Engineer: A methionine sits among glutamates and arginines on a helix of our target, a response regulatory domain-containing protein from Notoacmeibacter.

The target sequence is: MNRCLVIDDAPVVRKVASRILSSEGMEVEVADSGSAALSIFSDMRPDIILLDDWLPDMRSVDFLQSLQSMTAGAMPMVFLMVVEVDPVPIMRAKRAGAEGWILKPFDRPLLMSAIEKNVEKAMRRRRRNAEKEEAAA

The starting nanobody is: QVQLVESGGGLVQPGRSLRLSCAASGYIPSLFYAAWYRQAPGKQRELVASISLFGKLDYADSVKGRFTISRDNGKNTVYLQMNSLKPEDTAVYYCNVHYGLYWGQGTQVTVSS

A model of the two together, with the target as the first chain:
């Protein structure tokens, strides 16, 4: 079963995302802060993280850096949740290990489509990186 | 390390059915995407069927209504049910997961009288 951690200070975002993704057969945990999310991560080991670009207790890039340290670089797929497409915070998050972004607000079809598209792009990128490493060896 | 093992191929007469299976050998956390491709001699490998993260199905026009892709995420296994087989379905069938990240070695399907 695919596991997802949803990190957002807004209760409505956590509730809506959890309801949609659980109804699609995912195991979902929610967190309202970066520190709560890091605690949940150590037990849950999610495949996908939906990360609000604004956290009440740390910067999203600090969360991503902590996650990289905890996983020794073997990151889950992290998608930044944003209210608008601003290239500066998005690019900063991507440099820290995020693999895409999802626009808020969302309903069921928007969230499902955004996750599928982001997962495909992330997997194709990981495939290209693996091919480069094999060729260089 | 992940290896995919296809099974269920063989020689059958036209109009018969086969069911292909693809099981992961080793650890693979989840099947986010699974697909079957096929390659006939002298032809390029082509997509036959795919199933996405949330179960969206896609089929090549030549197999619609005859083939059904399915998966069991609990067993990390993907299936292809092939009904009403035709000689033009003769090919090596390859399992693919995670958009080309992992490929199986292939299983031969031959449809011949």
């Amino acid at each position: 079963m695919n596991r997802c951690l949803v990190i957002d200070d807004a209760p409505v975002v956590r509730k809506v995302a959890s309801r949609i993704l659980s109804s699609e057969g995912m195991e979902v945990e929610v967190a309202d802060s970066g520190s709560a999310a890091l605690s949940i991560f150590s037990d849950m080991r999610p495949d996908i993280i939906l990360l609000d670009d604004w956290l009440p207790d740390m910067r999203s890039v600090d969360f991503l850096q902590s996650l990289q340290s905890m996983t020794a670089g073997a990151m889950p797929m992290v998608f930044l949740m944003v209210v608008e497409v601003d290239p500066v915070p998005i690019m900063r998050a991507k440099r820290a290990g995020a693999e895409g972004w999802i626009l808020k607000p969302f309903d069921r079809p928007l969230l499902m489509s955004a996750i599928e598209k982001n997962v495909e792009k992330a997997m194709r990128r990981r495939r290209r990186n693996a091919e480069k490493e094999e060729a260089a060896a | 390390q992940v290896q995919l093992v296809e099974s269920g191929g063989g020689l059958v007469q036209p109009g018969r059915s086969l069911r292909l299976s693809c099981a992961a050998s080793g650890y693979i956390p989840s099947l986010f995407y699974a697909a079957w491709y096929r390659q006939a001699p002298g032809k390029q490998r082509e997509l036959v069927a795919s199933i996405s993260l949330f179960g969206k199905l896609d089929y090549a026009d030549s197999v619609k209504g005859r083939f059904t892709i399915s998966r069991d995420n609990g067993k990390n296994t993907v299936y292809l049910q092939m009904n009403s087989l035709k000689p033009e379905d003769t090919a090596v069938y390859y399992c693919n997961v995670h958009y080309g990240l992992y490929w199986g070695q292939g299983t031969q399907v031959t449809v011949s009288s």

Analyst: That is target Met123, with each chain numbered sequentially, not by antibody convention. Every structure here is computed, so every effect on binding is a prediction, not a measurement.

Engineer: Binder Ser52, in CDR2, hydrogen-bonds to target Glu116. Does Ser52Lys weaken or strengthen the predicted association?

Analyst: It strengthens it, and becomes the working design. Lys52 loses the hydrogen bond and only grazes Glu116, so contacts don't explain the gain. Its positive charge may suit the nearby glutamates.

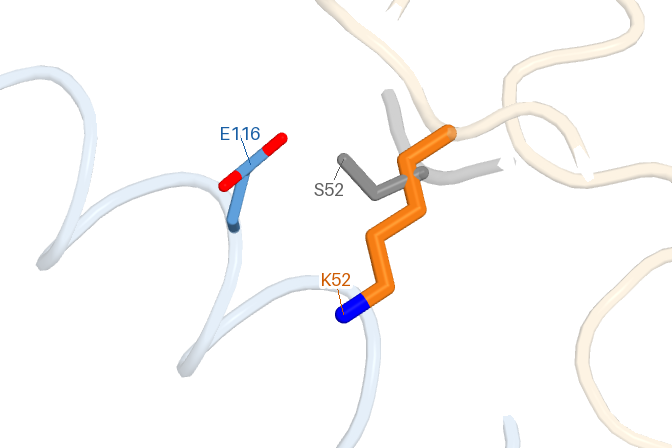
Ser52Lys beside target Glu116, with the old side chain gray, the new one orange and target residues blue. Each close-up shows one of several predicted models, with close polar atoms joined by dashes; the text goes by what most predictions agree on, which may be fewer bonds.

Engineer: Binder Gly100, in CDR3, just brushes target Arg127. Is Gly100Ala predicted to improve on the working design?

Analyst: No, it is a step backward. Alanine makes fuller contact with Arg127, but the loop may need glycine's backbone freedom.

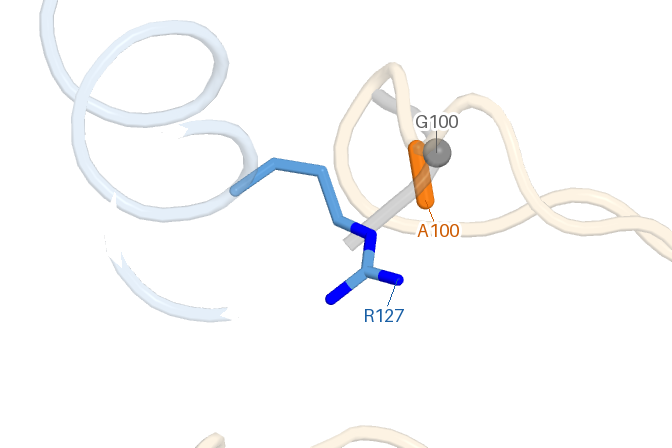
Gly100Ala beside target Arg127.

Engineer: Binder Phe54, in CDR2, nestles among target Leu21, Glu24, Met26, Met112, Ile115 and Glu116. Weaker or stronger with Phe54His?

Analyst: Much weaker, by prediction, with no reliable bound arrangement. Histidine is smaller and more polar, probably a poor match for this largely hydrophobic pocket.

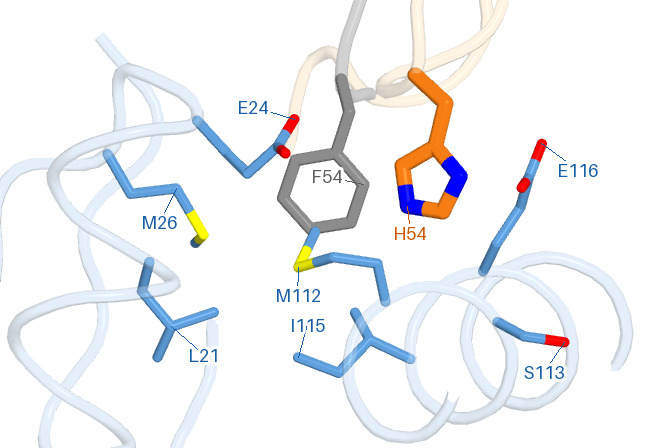
Phe54His among target Leu21, Glu24, Met26, Met112, Ile115 and Glu116.

Engineer: Binder Tyr99, in CDR3, lies against target Glu120, Met123 and Arg124, with a backbone hydrogen bond to Arg127. What is the expected affinity change for Phe54Asn+Tyr99Asn+Gly100Ala, which also alters the pocket residue and the glycine?

Analyst: A large decrease, and the binder cannot be placed with confidence. Losing both aromatic rings likely removes much buried surface, though the mutations' shares are unknown.

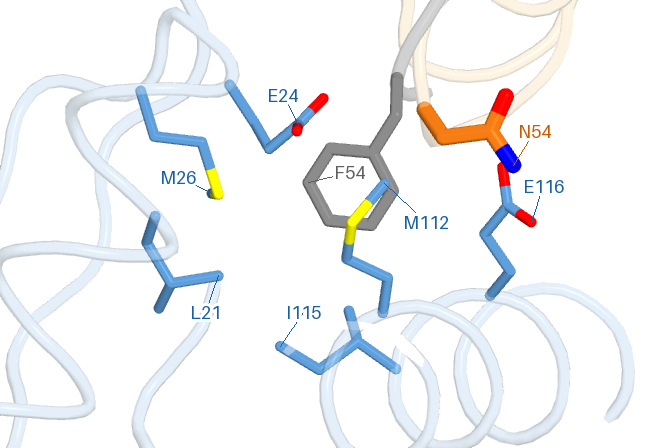
Phe54Asn, overlaid on the earlier design's pose, near target Leu21, Met26, Met112 and Ile115.

Engineer: Binder Leu101, also in CDR3, rests on target Arg127. Does replacing it and those same rings, in Phe54Glu+Tyr99Asp+Leu101Phe, weaken or strengthen the modelled association?

Analyst: It weakens it greatly, leaving no trustworthy pose. Burying glutamate in the hydrophobic pocket is a plausible cost, but it isn't isolated here.

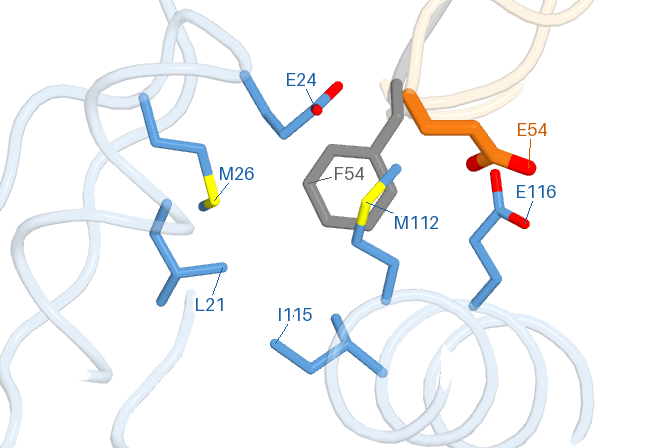
Phe54Glu, overlaid on the earlier design's pose, near target Leu21, Met26, Met112 and Ile115.

Engineer: Is Tyr99Asp alone, removing the ring from target Glu120, Met123 and Arg124, a predicted improvement?

Analyst: No, a step backward. Asp99 keeps Met123 and the backbone bond to Arg127 but loses Glu120 and Arg124. Elsewhere, binder Lys52 gains a salt bridge to target Glu120, while binder Ser30 loses a hydrogen bond to target Asp47. Aspartate is probably too short to cover the helix as tyrosine does.

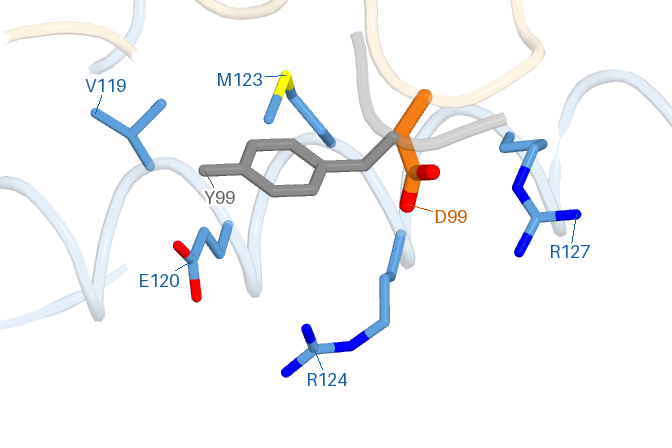
Tyr99Asp beside target Glu120, Met123, Arg124 and Arg127.

Engineer: In CDR1, binder Ser30 touches target Asn2 and bonds to Asp47, while binder Phe32 contacts target Asn2, Met77 and Val119. Weaker or stronger with Ser30Phe+Phe32Tyr+Gly100Asp, which also replaces the glycine near Arg127?

Analyst: Far weaker, in the prediction. Phe30 keeps Asn2 but loses the Asp47 bond, Tyr32 shifts to Val119, Glu120 and Met123, and Asp100 hardly reaches Arg127. Binder Tyr99 also loses Met123, suggesting that the combination unsettles the wider interface.

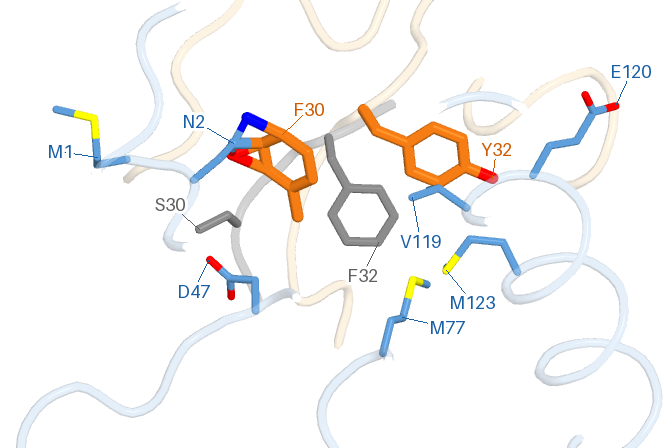
Ser30Phe+Phe32Tyr near target Asn2, Asp47, Met77, Val119, Glu120 and Met123.

Engineer: What affinity change is expected for Phe32Leu, replacing the ring against target Asn2, Met77 and Val119?

Analyst: None to speak of, so Phe32 stays. Leucine loses Val119 but keeps Asn2 and Met77, apparently supplying enough hydrophobic bulk.

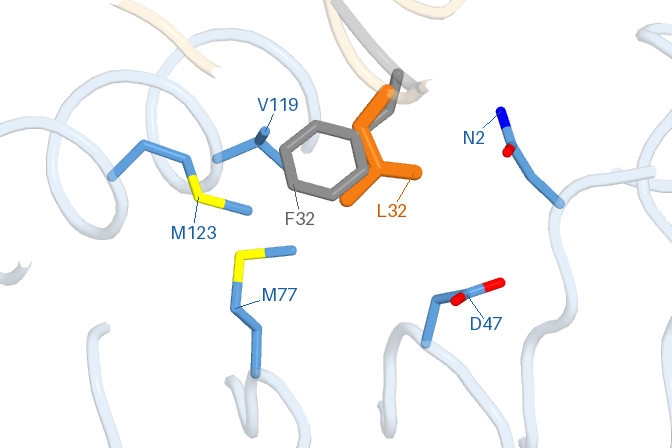
Phe32Leu near target Asn2, Met77 and Val119.

Engineer: Does Gly100Phe, at the glycine skimming target Arg127, weaken or strengthen predicted binding?

Analyst: It weakens it. The ring leans on Arg127, while binder Ser30 loses contact with target Asn2. As with alanine, the added contact may not repay the lost flexibility.

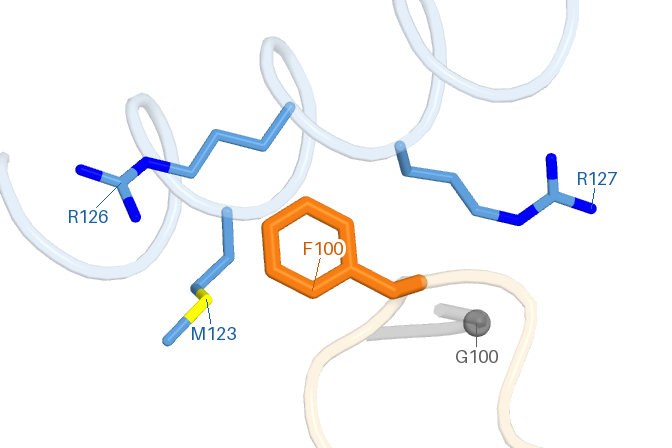
Gly100Phe near target Met123, Arg126 and Arg127, with the old binder overlaid on the new pose.

Engineer: Back at the ring touching target Asn2, Met77 and Val119, is Phe32Tyr alone predicted to be an improvement?

Analyst: No, roughly equal, and it isn't kept. Tyrosine retains those contacts and adds Asp47 and Met123. The hydroxyl seems to be accommodated without benefit.

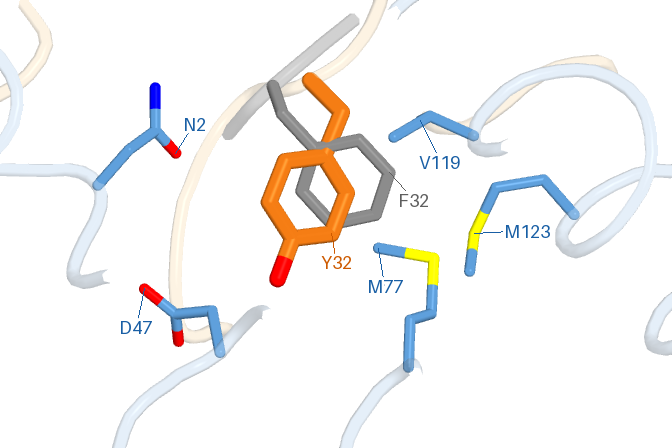
Phe32Tyr among target Asn2, Asp47, Met77, Val119 and Met123.

Engineer: Binder His98, in CDR3, touches target Met123. Weaker or stronger with His98Asn?

Analyst: Stronger, as modelled, so it joins Lys52 in the working design. Asn98 still touches Met123, binder Lys52 settles against target Glu116, and binder Ser30 no longer rests against target Asn2. The smaller side chain may let the binder seat better, though the contacts give no clear cause.

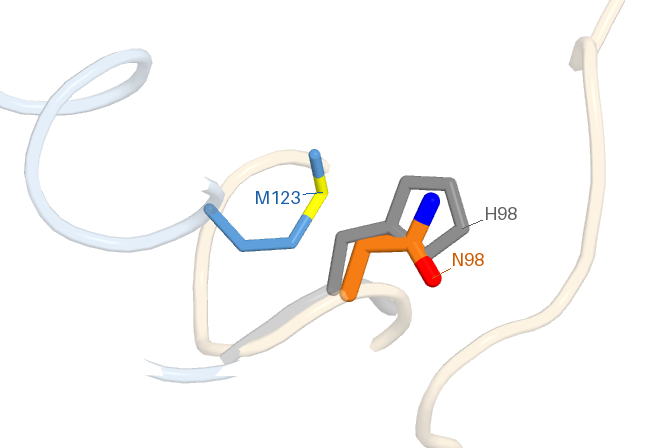
His98Asn beside target Met123.

Engineer: What is the expected affinity change for Leu101Ile, at the leucine resting on target Arg127?

Analyst: Essentially none, so leucine remains. Isoleucine reaches Met123 as well as Arg127, and binder Tyr99 regains its backbone bond to Arg127. These similar side chains probably bury comparable surface.

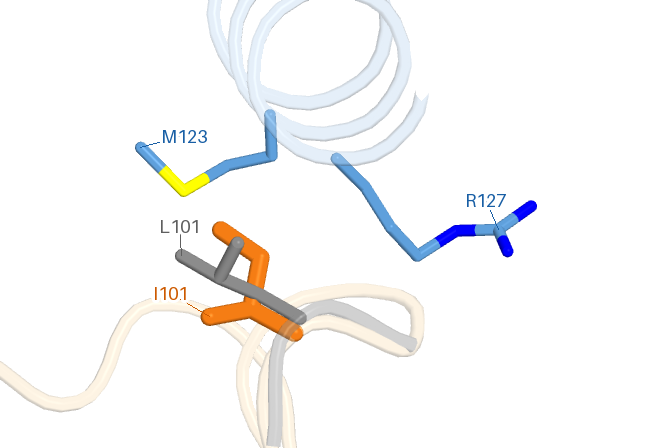
Leu101Ile beside target Met123 and Arg127.

Engineer: Binder Ser30 now hydrogen-bonds to target Asn2 and Asp47, binder Leu31 has a backbone bond to Asn2, and Leu101 still meets Arg127. Does Ser30Gly+Leu31Tyr+Leu101Tyr weaken or strengthen the computed association?

Analyst: It strengthens it, and all three mutations are carried forward. Gly30 has a backbone bond to Asp47, and Tyr31 keeps the one to Asn2. Tyr101 spreads across target Met123, Arg126, Arg127 and Ala130, and Tyr99's backbone bond to Arg127 returns. The broader helix coverage may help, but no single mutation can take the credit.

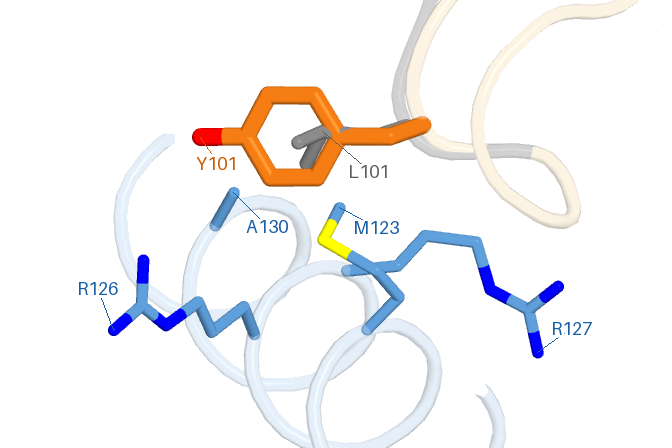
Leu101Tyr beside target Met123, Arg126, Arg127 and Ala130.

Engineer: Is Tyr101Arg, replacing the ring across that patch, predicted to improve on the new working design?

Analyst: No, it is a setback. Arg101 keeps only Met123, and is probably repelled by target Arg126 and Arg127.

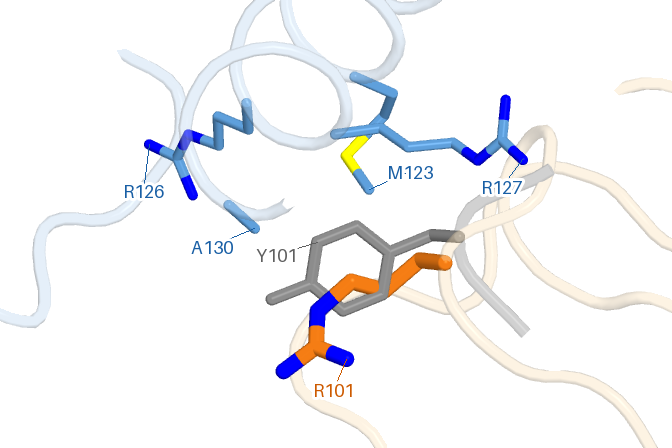
Tyr101Arg near target Met123, Arg126, Arg127 and Ala130.

Engineer: Binder Phe32 now contacts target Asn2, Asp47, Ile48, Met77, Val119 and Met123. Binder Asn98 touches Met123, and Tyr99 spans Glu120, Met123 and Arg124. Weaker or stronger with Phe32Leu+Asn98Arg+Tyr99Leu?

Analyst: Predicted to be much weaker, with no dependable placement. Leu32 is tolerated alone in an earlier background, so suspicion leans toward the lost tyrosine or the added positive charge near the target's arginines.

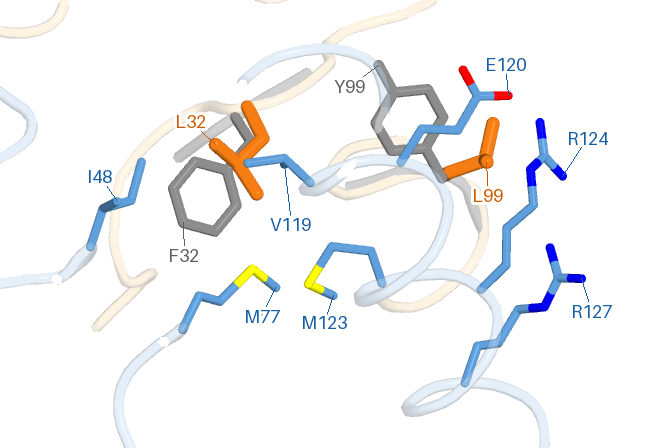
Phe32Leu+Tyr99Leu, overlaid on the earlier design's pose, near target Ile48, Met77, Val119, Met123 and Arg124.

Engineer: Asn98Tyr+Tyr99Pro+Tyr101Ile changes the CDR3 residues gathered around target Met123. What is the expected affinity change?

Analyst: A steep decrease, and the pose is too uncertain to read. The existing rings leave the helix and proline may distort the loop, but these effects can't be separated.

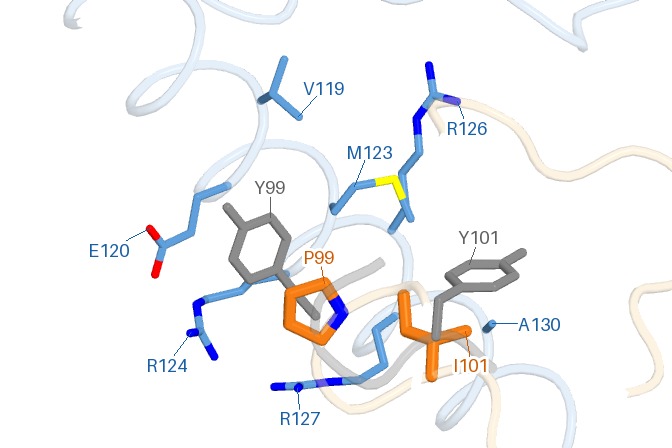
Tyr99Pro+Tyr101Ile, overlaid on the earlier design's pose, near target Glu120, Met123, Arg124, Arg126 and Arg127.

Engineer: Phe54Ile+Gly100Lys+Tyr101Lys alters the pocket ring, the glycine near target Arg127 and the tyrosine reaching from Met123 to Ala130. Does it weaken or strengthen predicted binding?

Analyst: It weakens it sharply, and no convincing complex emerges. Isoleucine may fill the pocket poorly, and the lysines would face target arginines. Either could contribute.

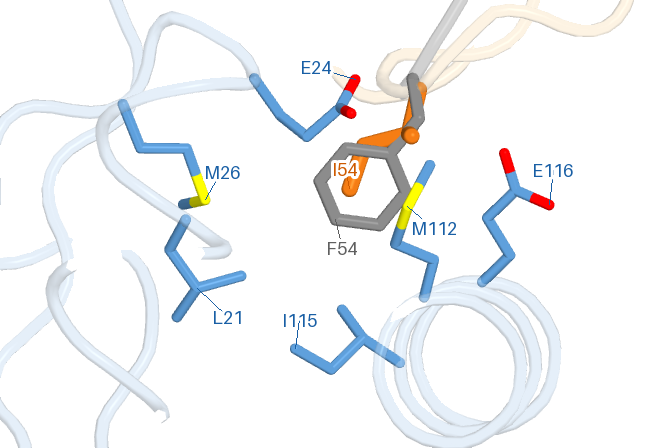
Phe54Ile, overlaid on the earlier design's pose, near target Leu21, Met26, Met112 and Ile115.

Engineer: Is Phe32Pro, removing the ring among target Asn2, Asp47, Ile48, Met77, Val119 and Met123, a predicted improvement?

Analyst: No, a large step backward. Proline keeps only Val119 and Met123. Binder Tyr99 loses its bond to Arg127 and Tyr101 loses Met123, so a short, rigid residue here seems to disturb CDR3 as well.

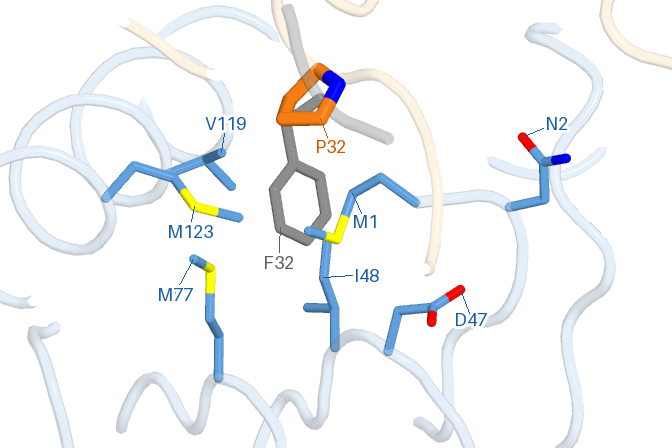
Phe32Pro near target Asn2, Asp47, Ile48, Met77, Val119 and Met123.

Engineer: Which design comes out best overall?

Analyst: The one carrying Ser30Gly+Leu31Tyr+Ser52Lys+His98Asn+Leu101Tyr. It is predicted to bind far better than the start, with a confidently modelled interface.

Its sequence is: QVQLVESGGGLVQPGRSLRLSCAASGYIPGYFYAAWYRQAPGKQRELVASIKLFGKLDYADSVKGRFTISRDNGKNTVYLQMNSLKPEDTAVYYCNVNYGYYWGQGTQVTVSS

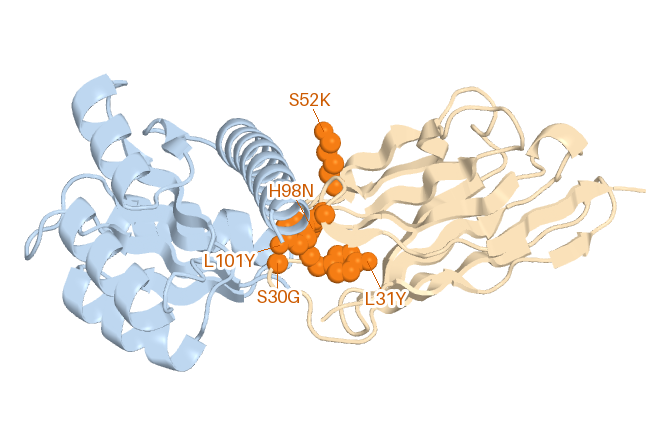
The whole final complex, with the target pale blue, the binder pale orange and side chains that differ from the start as orange spheres.

Engineer: What does this target want from a binder?

Analyst: The predictions favor hydrophobic or aromatic anchors from all three loops. Binder Phe54 fills the pocket lined by target Leu21, Met26, Met112 and Ile115, and every variant replacing it fares far worse, though only histidine appears alone. Binder position 32 wants bulk against target Met77, from phenylalanine, tyrosine or leucine. Tyrosines at binder positions 99 and 101 cover target Met123 and the neighboring arginines.

Around those anchors, the predictions favor lysine at 52 near target Glu116, asparagine over histidine at 98, glycine at 100, and CDR1 backbone bonds to target Asn2 and Asp47. They argue against polar residues at 54, proline at 32, aspartate at 99, added bulk at 100 and positive charge at 101.